# Substitutions in an antibody Fv against a Methylophaga transcriptional regulator

The target was a transcriptional regulator from Methylophaga sp., possibly a single domain of the full protein. Its site brought together the helix near the N-terminus, a short helical stretch near the C-terminus and the tail that follows it.

Target sequence: MYKQNVYILFMDALNRAISFFGTRAALGEKLGYKSKGMAVRQWESRGSVPADVARKIEELTKGEITRAELCPELFGDINSAA

Starting Fv, heavy and light variable domains: VH: QVQLQESGPGLVKPSETLSLTCTVSGGSISRSLVLWGWIRQPPGKGLEWIGSIFSSGIPLYNPSLKSRVTISVDTSKNQFSLKMNSMTAADTAVYYCARTDITIIKRPSPTLAVYPEYWGQGTLVTVSS VL: QSALTQPPSVSGAPGQRVAISCTGSSANIGAGYPVHWYQQLPRTAPKLLIYGNSKRASGVPDRFSGSQSGTSASLVITGLQPEDEADYFCQSTDNNGFDLVFGTGTKVTVL

Predicted starting complex, target first:
């Protein structure tokens, strides 16, 4: 499982994305989800978003919320062994 | 390049409240992948983390100080602040504000490198009658 | 909150190698939280040297290197120079991974 700080970073980033669009419903609608806010609540409960959602949030927020924060295992900066 | 500058009184009476402000320039306080924090160093001694805050307003505090510390952020002024209640002589120290950077390590499994990269010059706070 | 343990002082002649240990616990370094290192010159704020156990910060000479194993970490300075005389601190995190924990500090003296 993720370290607690990775989870905290994800939740902070998702909360900032929700606030950027105003509501969970607005975020979900902007991302093209007919379930609107329900999709966002599923991501909150799961502690993850799909990679394409992370890319789209970064694009829509012009980098204020990054894909690395939302999906660190795919978009993280460095490997520890390197 | 981002710069941080502490401001506030250099002398505080015992039992009173310390209030410090850090002004951020050359960069936005709303930047992602950072926390804004306070670290102190008693003269001739080591560094002690006081607490940090995300630009969203979520604070994290040193458990040993938590009962008397409040950190807040004012994004409109590009500033963050420290209030520390019930000051004693043991609280005499240089107080630094800092931008703590987050580097995401993805392998072998995700974790975070969390480290103060940019520091203010520090301000000496003396607690004396 | 526990500090990371460092030797109070180390010394070496110019050109020599010095090593500074940083000993933590299962709550910090042993939990997999990376170690970072700072140089502090007199009356100045700390300056980042190493982050993520072994990565050099921008502008830091390659004679500075870091490593981590188990619950401990090490900073090595090779080719010791007079300007390397300073205090050095290690740092990691514990608890939720955002609580900063600093080492006790090591004074490096260049003979």
């Amino acid at each position: 499982m993720y370290k607690q700080n990775v989870y905290i970073l994800f939740m902070d980033a998702l909360n900032r994305a929700i606030s950027f669009f105003g509501t969970r419903a607005a975020l979900g609608e902007k991302l093209g989800y007919k379930s609107k806010g329900m999709a966002v609540r599923q991501w909150e409960s799961r502690g993850s978003v799909p990679a394409d959602v992370a890319r789209k949030i970064e694009e829509l927020t012009k980098g204020e919320i990054t894909r690395a924060e939302l999906c660190p295992e795919l978009f993280g900066d460095i490997n520890s062994a390197a | 390049q981002v710069q941080l500058q502490e401001s506030g009184p250099g002398l505080v009476k015992p039992s009173e409240t310390l209030s410090l402000t850090c002004t951020v320039s050359g960069g936005s306080i709303s930047r992602s992948l950072v926390l804004w924090g306070w670290i102190r160093q008693p003269p001739g001694k080591g560094l002690e983390w006081i607490g940090s805050i995300f630009s969203s307003g979520i604070p994290l505090y040193n458990p040993s100080l938590k009962s008397r510390v409040t950190i807040s952020v004012d994004t409109s002024k590009n500033q963050f602040s420290l209030k520390m209640n019930s000051m004693t002589a043991a609280d005499t120290a240089v107080y630094y504000c800092a931008r703590t950077d987050i580097t995401i390590i993805k392998r072998p499994s995700p974790t975070l490198a969390v480290y103060p990269e940019y520091w203010g010059q520090g301000t000496l706070v003396t607690v004396s009658s | 909150q526990s500090a990371l343990t460092q030797p109070p002082s180390v010394s070496g002649a110019p050109g020599q190698r010095v090593a500074i240990s940083c000993t933590g616990s299962s709550a910090n370094i042993g939990a997999g939280y990376p170690v970072h290192w700072y140089q502090q010159l007199p009356r100045t704020a700390p300056k980042l040297l190493i982050y993520g156990n072994s990565k050099r910060a921008s502008g830091v000479p390659d004679r500075f290197s870091g490593s981590q194993s188990g619950t401990s970490a090490s900073l090595v300075i090779t080719g010791l120079q007079p300007e390397d005389e300073a205090d050095y601190f290690c740092q990691s995190t514990d608890n939720n991974g955002f609580d900063l924990v600093f080492g006790t500090g090591t004074k490096v003296t260049v003979l």

Numbering runs sequentially along each chain and follows no antibody scheme. Binder residues are labelled heavy or light, and unlabelled residues belong to the target. All structures and outcomes were computed, and none was tested by experiment. Each mutant was made from the best design so far, called the working design, and compared with it.

## Heavy L112V

Heavy Leu112, in CDR-H3, lay against Asn5, Val6 and Leu9 of the first helix. With valine in its place, the modelled interface deteriorated. Heavy Val112 kept Asn5 but no longer reached Val6 or Leu9, and heavy Leu33 lost Leu9 as well. Valine is a carbon shorter and was probably too small to cover this hydrophobic patch. The starting Fv remained the working design.

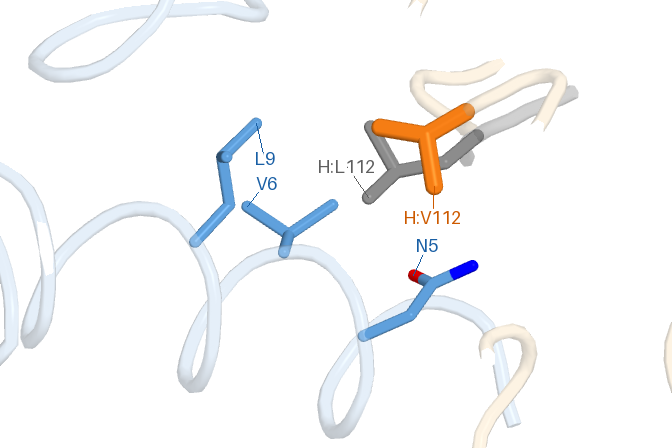
Heavy L112V beside Asn5, Val6 and Leu9, with the old side chain in gray, the new one in orange and target residues in blue. Throughout, dashed lines are the polar contacts of just the one model drawn; the text follows the consensus of the predictions, so the two can differ.

## Heavy S109R

Heavy Ser109, also in CDR-H3, had no stable contact with the target. Computed binding went down when it became arginine, and the mutant was dropped. The arginine found no partner either, while heavy Pro110 lost Val6 and Pro72, and heavy Lys106 lost Glu73. Despite small gains elsewhere, the bulkier residue may have disturbed how the loop presented its neighbours.

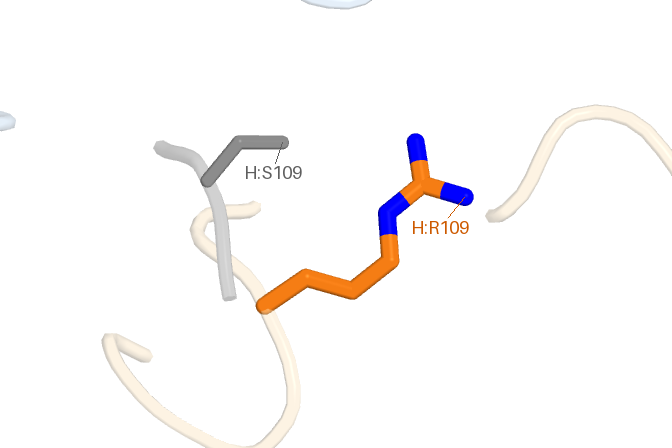
Heavy S109R, with the old binder laid onto the new pose and no target residue close enough to be drawn.

## Heavy T111I

Heavy Thr111 only grazed Lys3, Asn5 and Val6. Isoleucine left computed binding essentially unchanged and was not adopted. It held no lasting contact, and small gains and losses appeared elsewhere. Both side chains branch at the beta carbon, which may have made this an easy exchange at a peripheral position.

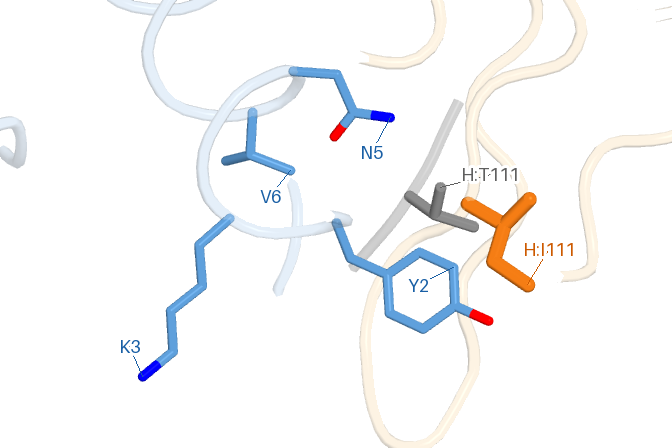
Heavy T111I with Tyr2, Lys3, Asn5 and Val6.

## Heavy I104R and light A31Y/Y33S

Heavy Ile104, in CDR-H3, nestled among Leu9, Ala68, Pro72 and Gly76 and made main-chain hydrogen bonds with Asp77 and Ile78. In CDR-L1, light Ala31 had a backbone hydrogen bond to Lys3, and light Tyr33 brushed Lys3 and Asn5.

The modelled interface deteriorated severely, and the mutant was discarded. The complex could not be placed reliably, so there were no new contacts to read. A charged arginine in a largely nonpolar recess was a plausible cause, but the light-chain substitutions could also have contributed.

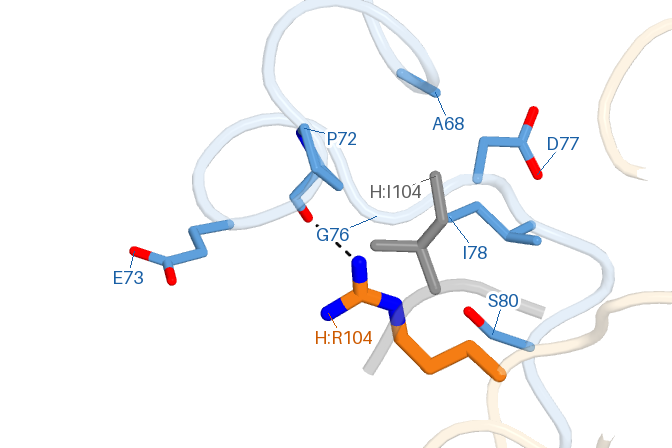
Heavy I104R with Ala68, Pro72, Gly76, Asp77 and Ile78.

## Heavy K106E

Heavy Lys106, in CDR-H3, rested on Glu73 and Gly76 and shared a main-chain hydrogen bond with Ile78. Reversing its charge sent computed binding far down, and no trustworthy pose emerged. With Glu73 and Asp77 nearby, a further carboxylate was probably repelled. The lysine stayed.

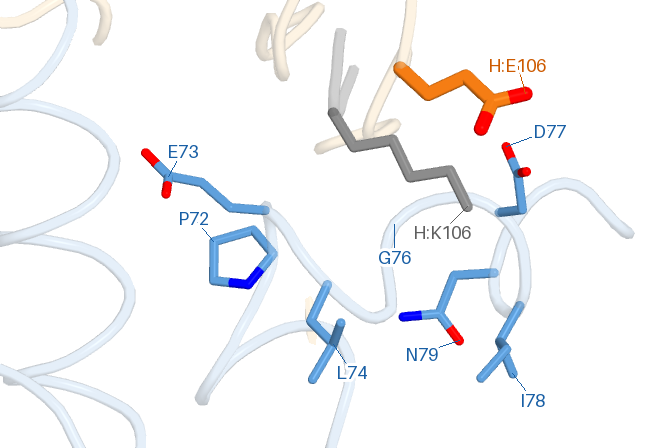
Heavy K106E with Glu73, Gly76, Asp77 and Ile78.

## Light A31D

Light Ala31 met the target through its backbone hydrogen bond to Lys3. Aspartate made the modelled interface deteriorate and was not kept. The hydrogen bond survived and a salt bridge to Lys3 formed, so the contacts did not explain the loss. An exposed ion pair may simply repay too little of the cost of shedding water.

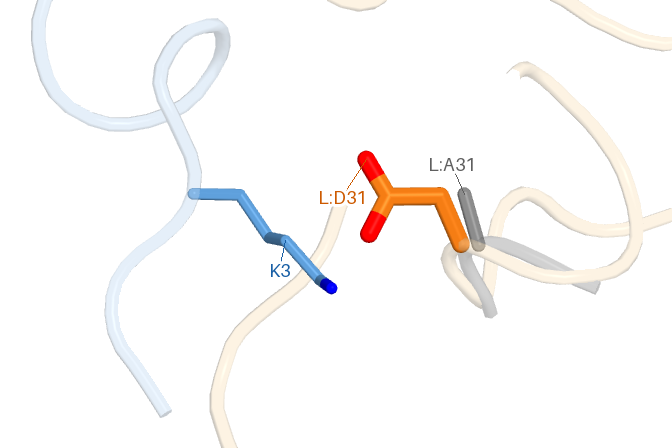
Light A31D beside Lys3.

## Heavy L33I

Heavy Leu33, in CDR-H1, touched both Leu9 and Glu69, spanning the two helical parts of the site. Computed binding went down with isoleucine, and leucine was retained. The pose was too uncertain to interpret. Since the two residues are isomers, the position seemed sensitive to shape as well as hydrophobicity.

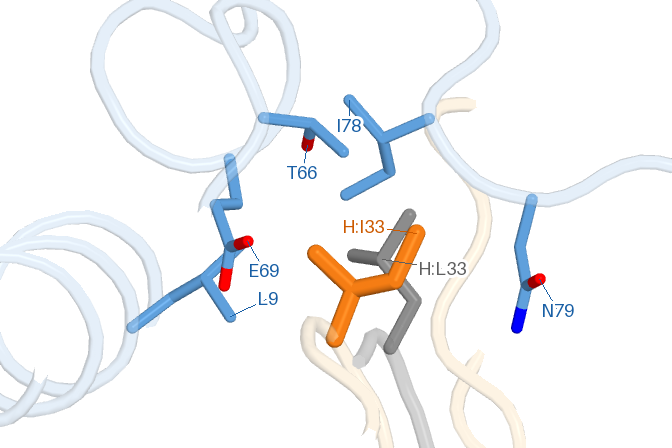
Heavy L33I with Leu9, Thr66, Glu69 and Ile78.

## Heavy I58S/T103R/K106R

Heavy Ile58, in CDR-H2, made only glancing contact with Asp12. Heavy Thr103 leaned on Ile78, and heavy Lys106 lay on Glu73 and Gly76, its backbone bonded to Ile78. The modelled interface improved, and this mutant became the working design.

Heavy Arg106 kept the packing on Glu73 and Gly76 and added a hydrogen bond to the Glu73 backbone. Heavy Arg103 just reached Asp77, while heavy Ser58 remained marginal at Asp12. Arginine offers positive charge and a broad array of hydrogen-bond donors, both of which probably suited this acidic stretch. None of the three substitutions could be credited individually.

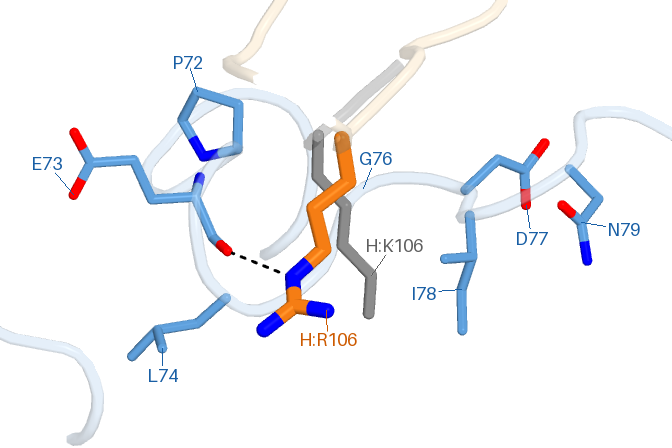
Heavy K106R with Glu73, Gly76, Asp77, Ile78 and Asn79.

## Heavy L33I/I105L/R106K

In the new working design, heavy Leu33 still bridged Leu9 and Glu69, heavy Ile105 had no persistent contact, and heavy Arg106 held Glu73 and Gly76. Computed binding fell steeply with these three substitutions, so none was carried forward.

The Fv shifted on the target. Heavy Ile33 touched Glu69 alone, heavy Leu105 made no stable contact, and heavy Lys106 hardly reached Glu73. Heavy Ile104 also came away from Leu9, Ala68 and Gly76. Heavy L33I had already been unfavourable by itself, and giving up the arginine's hydrogen bond may have compounded it.

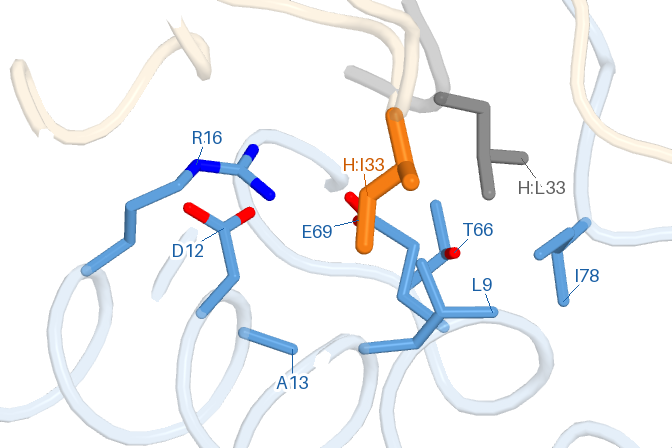
Heavy L33I with Leu9, Asp12, Thr66, Glu69 and Ile78.

## Heavy I104F

Heavy Ile104 filled the recess lined by Leu9, Ala68, Pro72 and Gly76, with a main-chain bond to Asp77. Phenylalanine caused a large deterioration of the modelled interface and was rejected.

The ring lay on Pro72, Gly76 and Asp77, away from Leu9 and Ala68, and the main-chain bonds now went to Gly76 and Ile78. Heavy Pro110 lost Val6 and Pro72. The recess apparently needed a compact aliphatic group, a reading that also fitted the earlier mutant carrying arginine here.

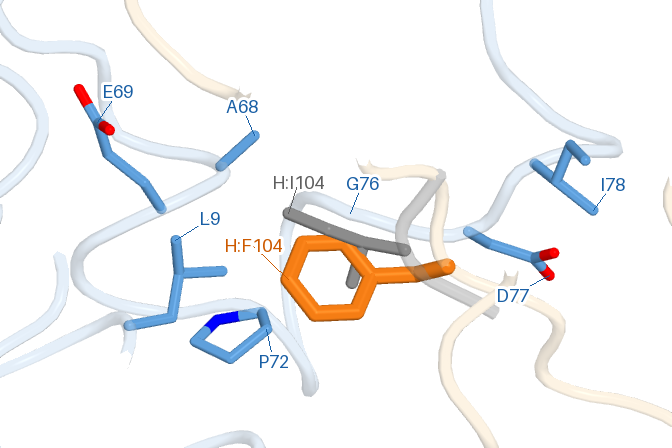
Heavy I104F with Leu9, Ala68, Pro72, Gly76, Asp77 and Ile78.

## Heavy T111R/L112F and light N96Q

Heavy Thr111 skimmed Lys3 and Val6, and heavy Leu112 covered Asn5, Val6 and Leu9. Light Asn96, in CDR-L3, touched Gln4 and Ile8 and had a main-chain bond with Asn5. Computed binding dropped sharply, leaving the working design as it was.

Locally there were gains: heavy Phe112 extended to Tyr2 and Pro72, and light Gln96 added a hydrogen bond to Gln4, although heavy Arg111 scarcely met Tyr2. But heavy Ile104 lost Leu9, Ala68 and its main-chain bond with Asp77. The added bulk may have levered CDR-H3 out of its seat, though no single substitution could be blamed.

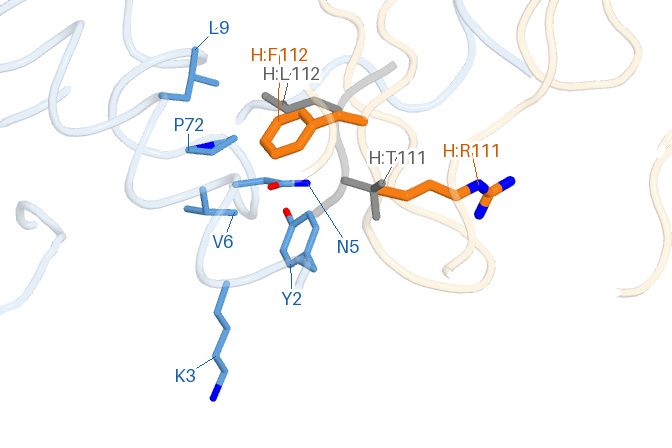
Heavy L112F and T111R with Tyr2, Lys3, Asn5, Val6, Leu9 and Pro72.

## Heavy L60F

Heavy Leu60, in CDR-H2, had no lasting contact with the target. Phenylalanine raised computed binding and was carried into the working design.

The ring only brushed Ile8, while heavy Phe54 gained packing on Leu9 and light Asn96 lost Ile8. So little direct contact hardly accounted for the improvement. The ring may have acted indirectly, settling nearby side chains against the first helix.

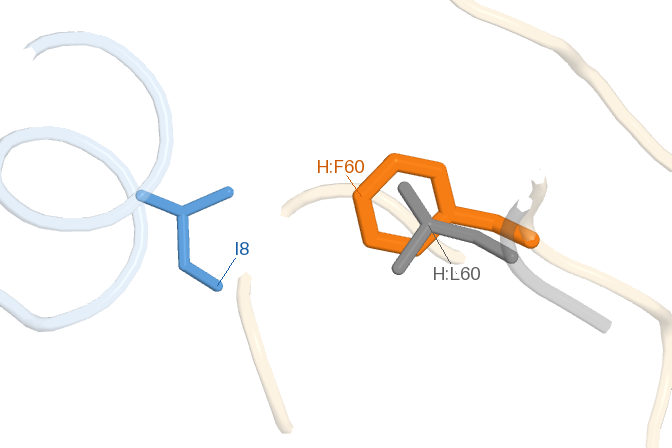
Heavy L60F beside Ile8.

## Light S54T

Light Ser54, in CDR-L2, formed a hydrogen bond to the backbone of Ala81, near the end of the tail. The modelled interface was about as good with threonine, and serine was left in place. Light Thr54 made no steady contact, suggesting that this peripheral bond contributed little.

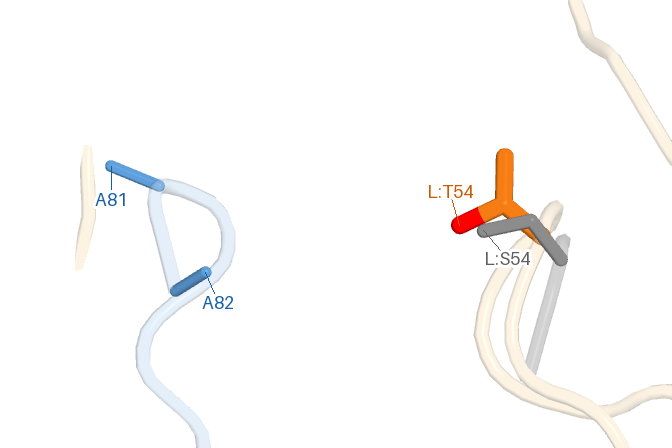
Light S54T with Ala81 and Ala82.

## Heavy L33W

Heavy Leu33 still sat against Leu9 and Glu69. With tryptophan there, the modelled interface deteriorated greatly, and the mutant was set aside.

The indole kept both partners and reached Pro72 and Ile78, but the pose moved. Heavy Ile104 lost Leu9 and Ala68, and heavy Arg103 lost Ile78. The large ring probably competed with CDR-H3 for space. As with isoleucine, a hydrophobic side chain of another shape did not stand in for leucine.

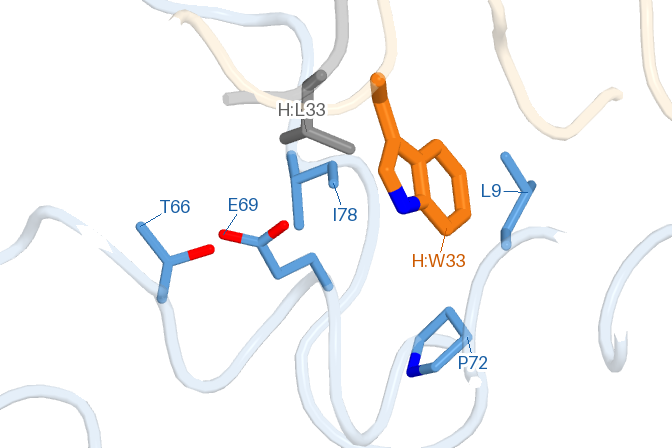
Heavy L33W with Leu9, Glu69, Pro72 and Ile78.

## Heavy S56L

Heavy Ser56, in CDR-H2, hydrogen-bonded to Asp12 and touched Arg16. Computed binding went down on changing it to leucine, so the serine stayed. Heavy Leu56 kept Arg16 but had no hydroxyl to offer Asp12, and losing that polar partner was the likely cost.

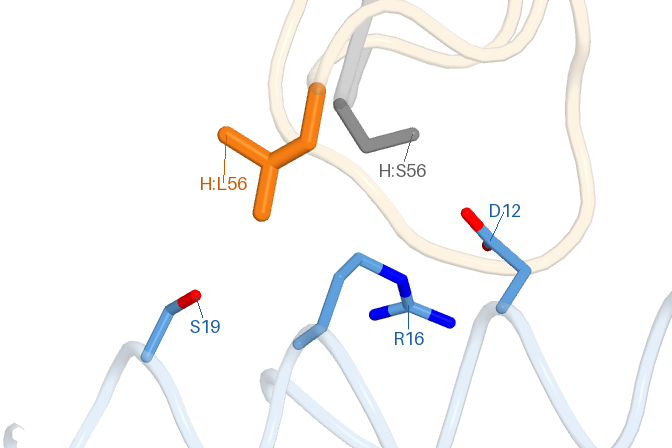
Heavy S56L with Asp12, Arg16 and Ser19.

## Heavy L33F/I105V and light A31S

Heavy Leu33 contacted Leu9 and Glu69, heavy Ile105 now lay along Ile78, Ser80 and Ala81, and light Ala31 had its backbone bond to Lys3. The modelled interface deteriorated, and the substitutions were not taken up.

The pose shifted, with heavy Phe33 additionally reaching Ala68, Asn79 and Ser80. Heavy Val105 lost hold of the tail, while light Ser31 preserved the bond to Lys3. Both heavy Phe54 and heavy Ile104 left Leu9. This resembled the crowding suggested by tryptophan, although the shorter valine could have shared responsibility.

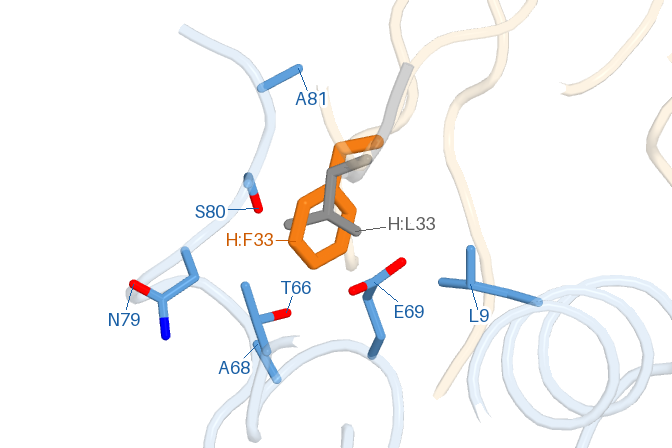
Heavy L33F with Leu9, Ala68, Glu69, Asn79 and Ser80.

## The final design and what the target wants

The best design carried heavy I58S/L60F/T103R/K106R and an unchanged light chain. Its computed binding was far better than that of the starting Fv, and its interface was predicted with confidence.

Final Fv: VH: QVQLQESGPGLVKPSETLSLTCTVSGGSISRSLVLWGWIRQPPGKGLEWIGSIFSSGSPFYNPSLKSRVTISVDTSKNQFSLKMNSMTAADTAVYYCARTDIRIIRRPSPTLAVYPEYWGQGTLVTVSS VL: QSALTQPPSVSGAPGQRVAISCTGSSANIGAGYPVHWYQQLPRTAPKLLIYGNSKRASGVPDRFSGSQSGTSASLVITGLQPEDEADYFCQSTDNNGFDLVFGTGTKVTVL

In this model, heavy Arg103 formed a salt bridge with Asp77 and packed against Ile78. Heavy Arg106 hydrogen-bonded to Asn79 and to the backbones of Glu73 and Ile78.

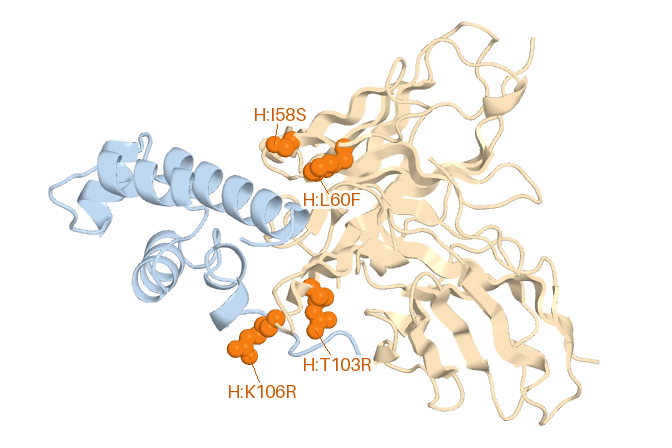
The whole final complex, with the target in pale blue, the binder in pale orange and the side chains that differ from the start as orange spheres.

The predictions favoured a closely fitted hydrophobic centre around Leu9. Heavy Ile104 belonged in the recess formed with Ala68, Pro72 and Gly76, its backbone paired with the tail. Leucines at heavy 33 and 112 flanked it, supported by heavy Phe54, Ile102 and Pro110, with phenylalanine at heavy 60 on the edge near Ile8. Around that centre, the models preferred a small hydrogen-bond donor at heavy 56 for Asp12 and positive charge facing Glu73 and Asp77. The arginines at heavy 103 and 106 supplied that charge, though they were only ever introduced together, alongside heavy Ser58.

The predictions argued against an acid at heavy 106 or light 31, arginine at heavy 109, a shorter side chain at heavy 112, and aromatic bulk or altered branching at heavy 33. They also disfavoured a ring at heavy 104. Heavy 111 and light 54 tolerated modest changes without benefit. Above all, extra local contacts did not raise computed binding when they came with heavy Ile104 pulling away from Leu9.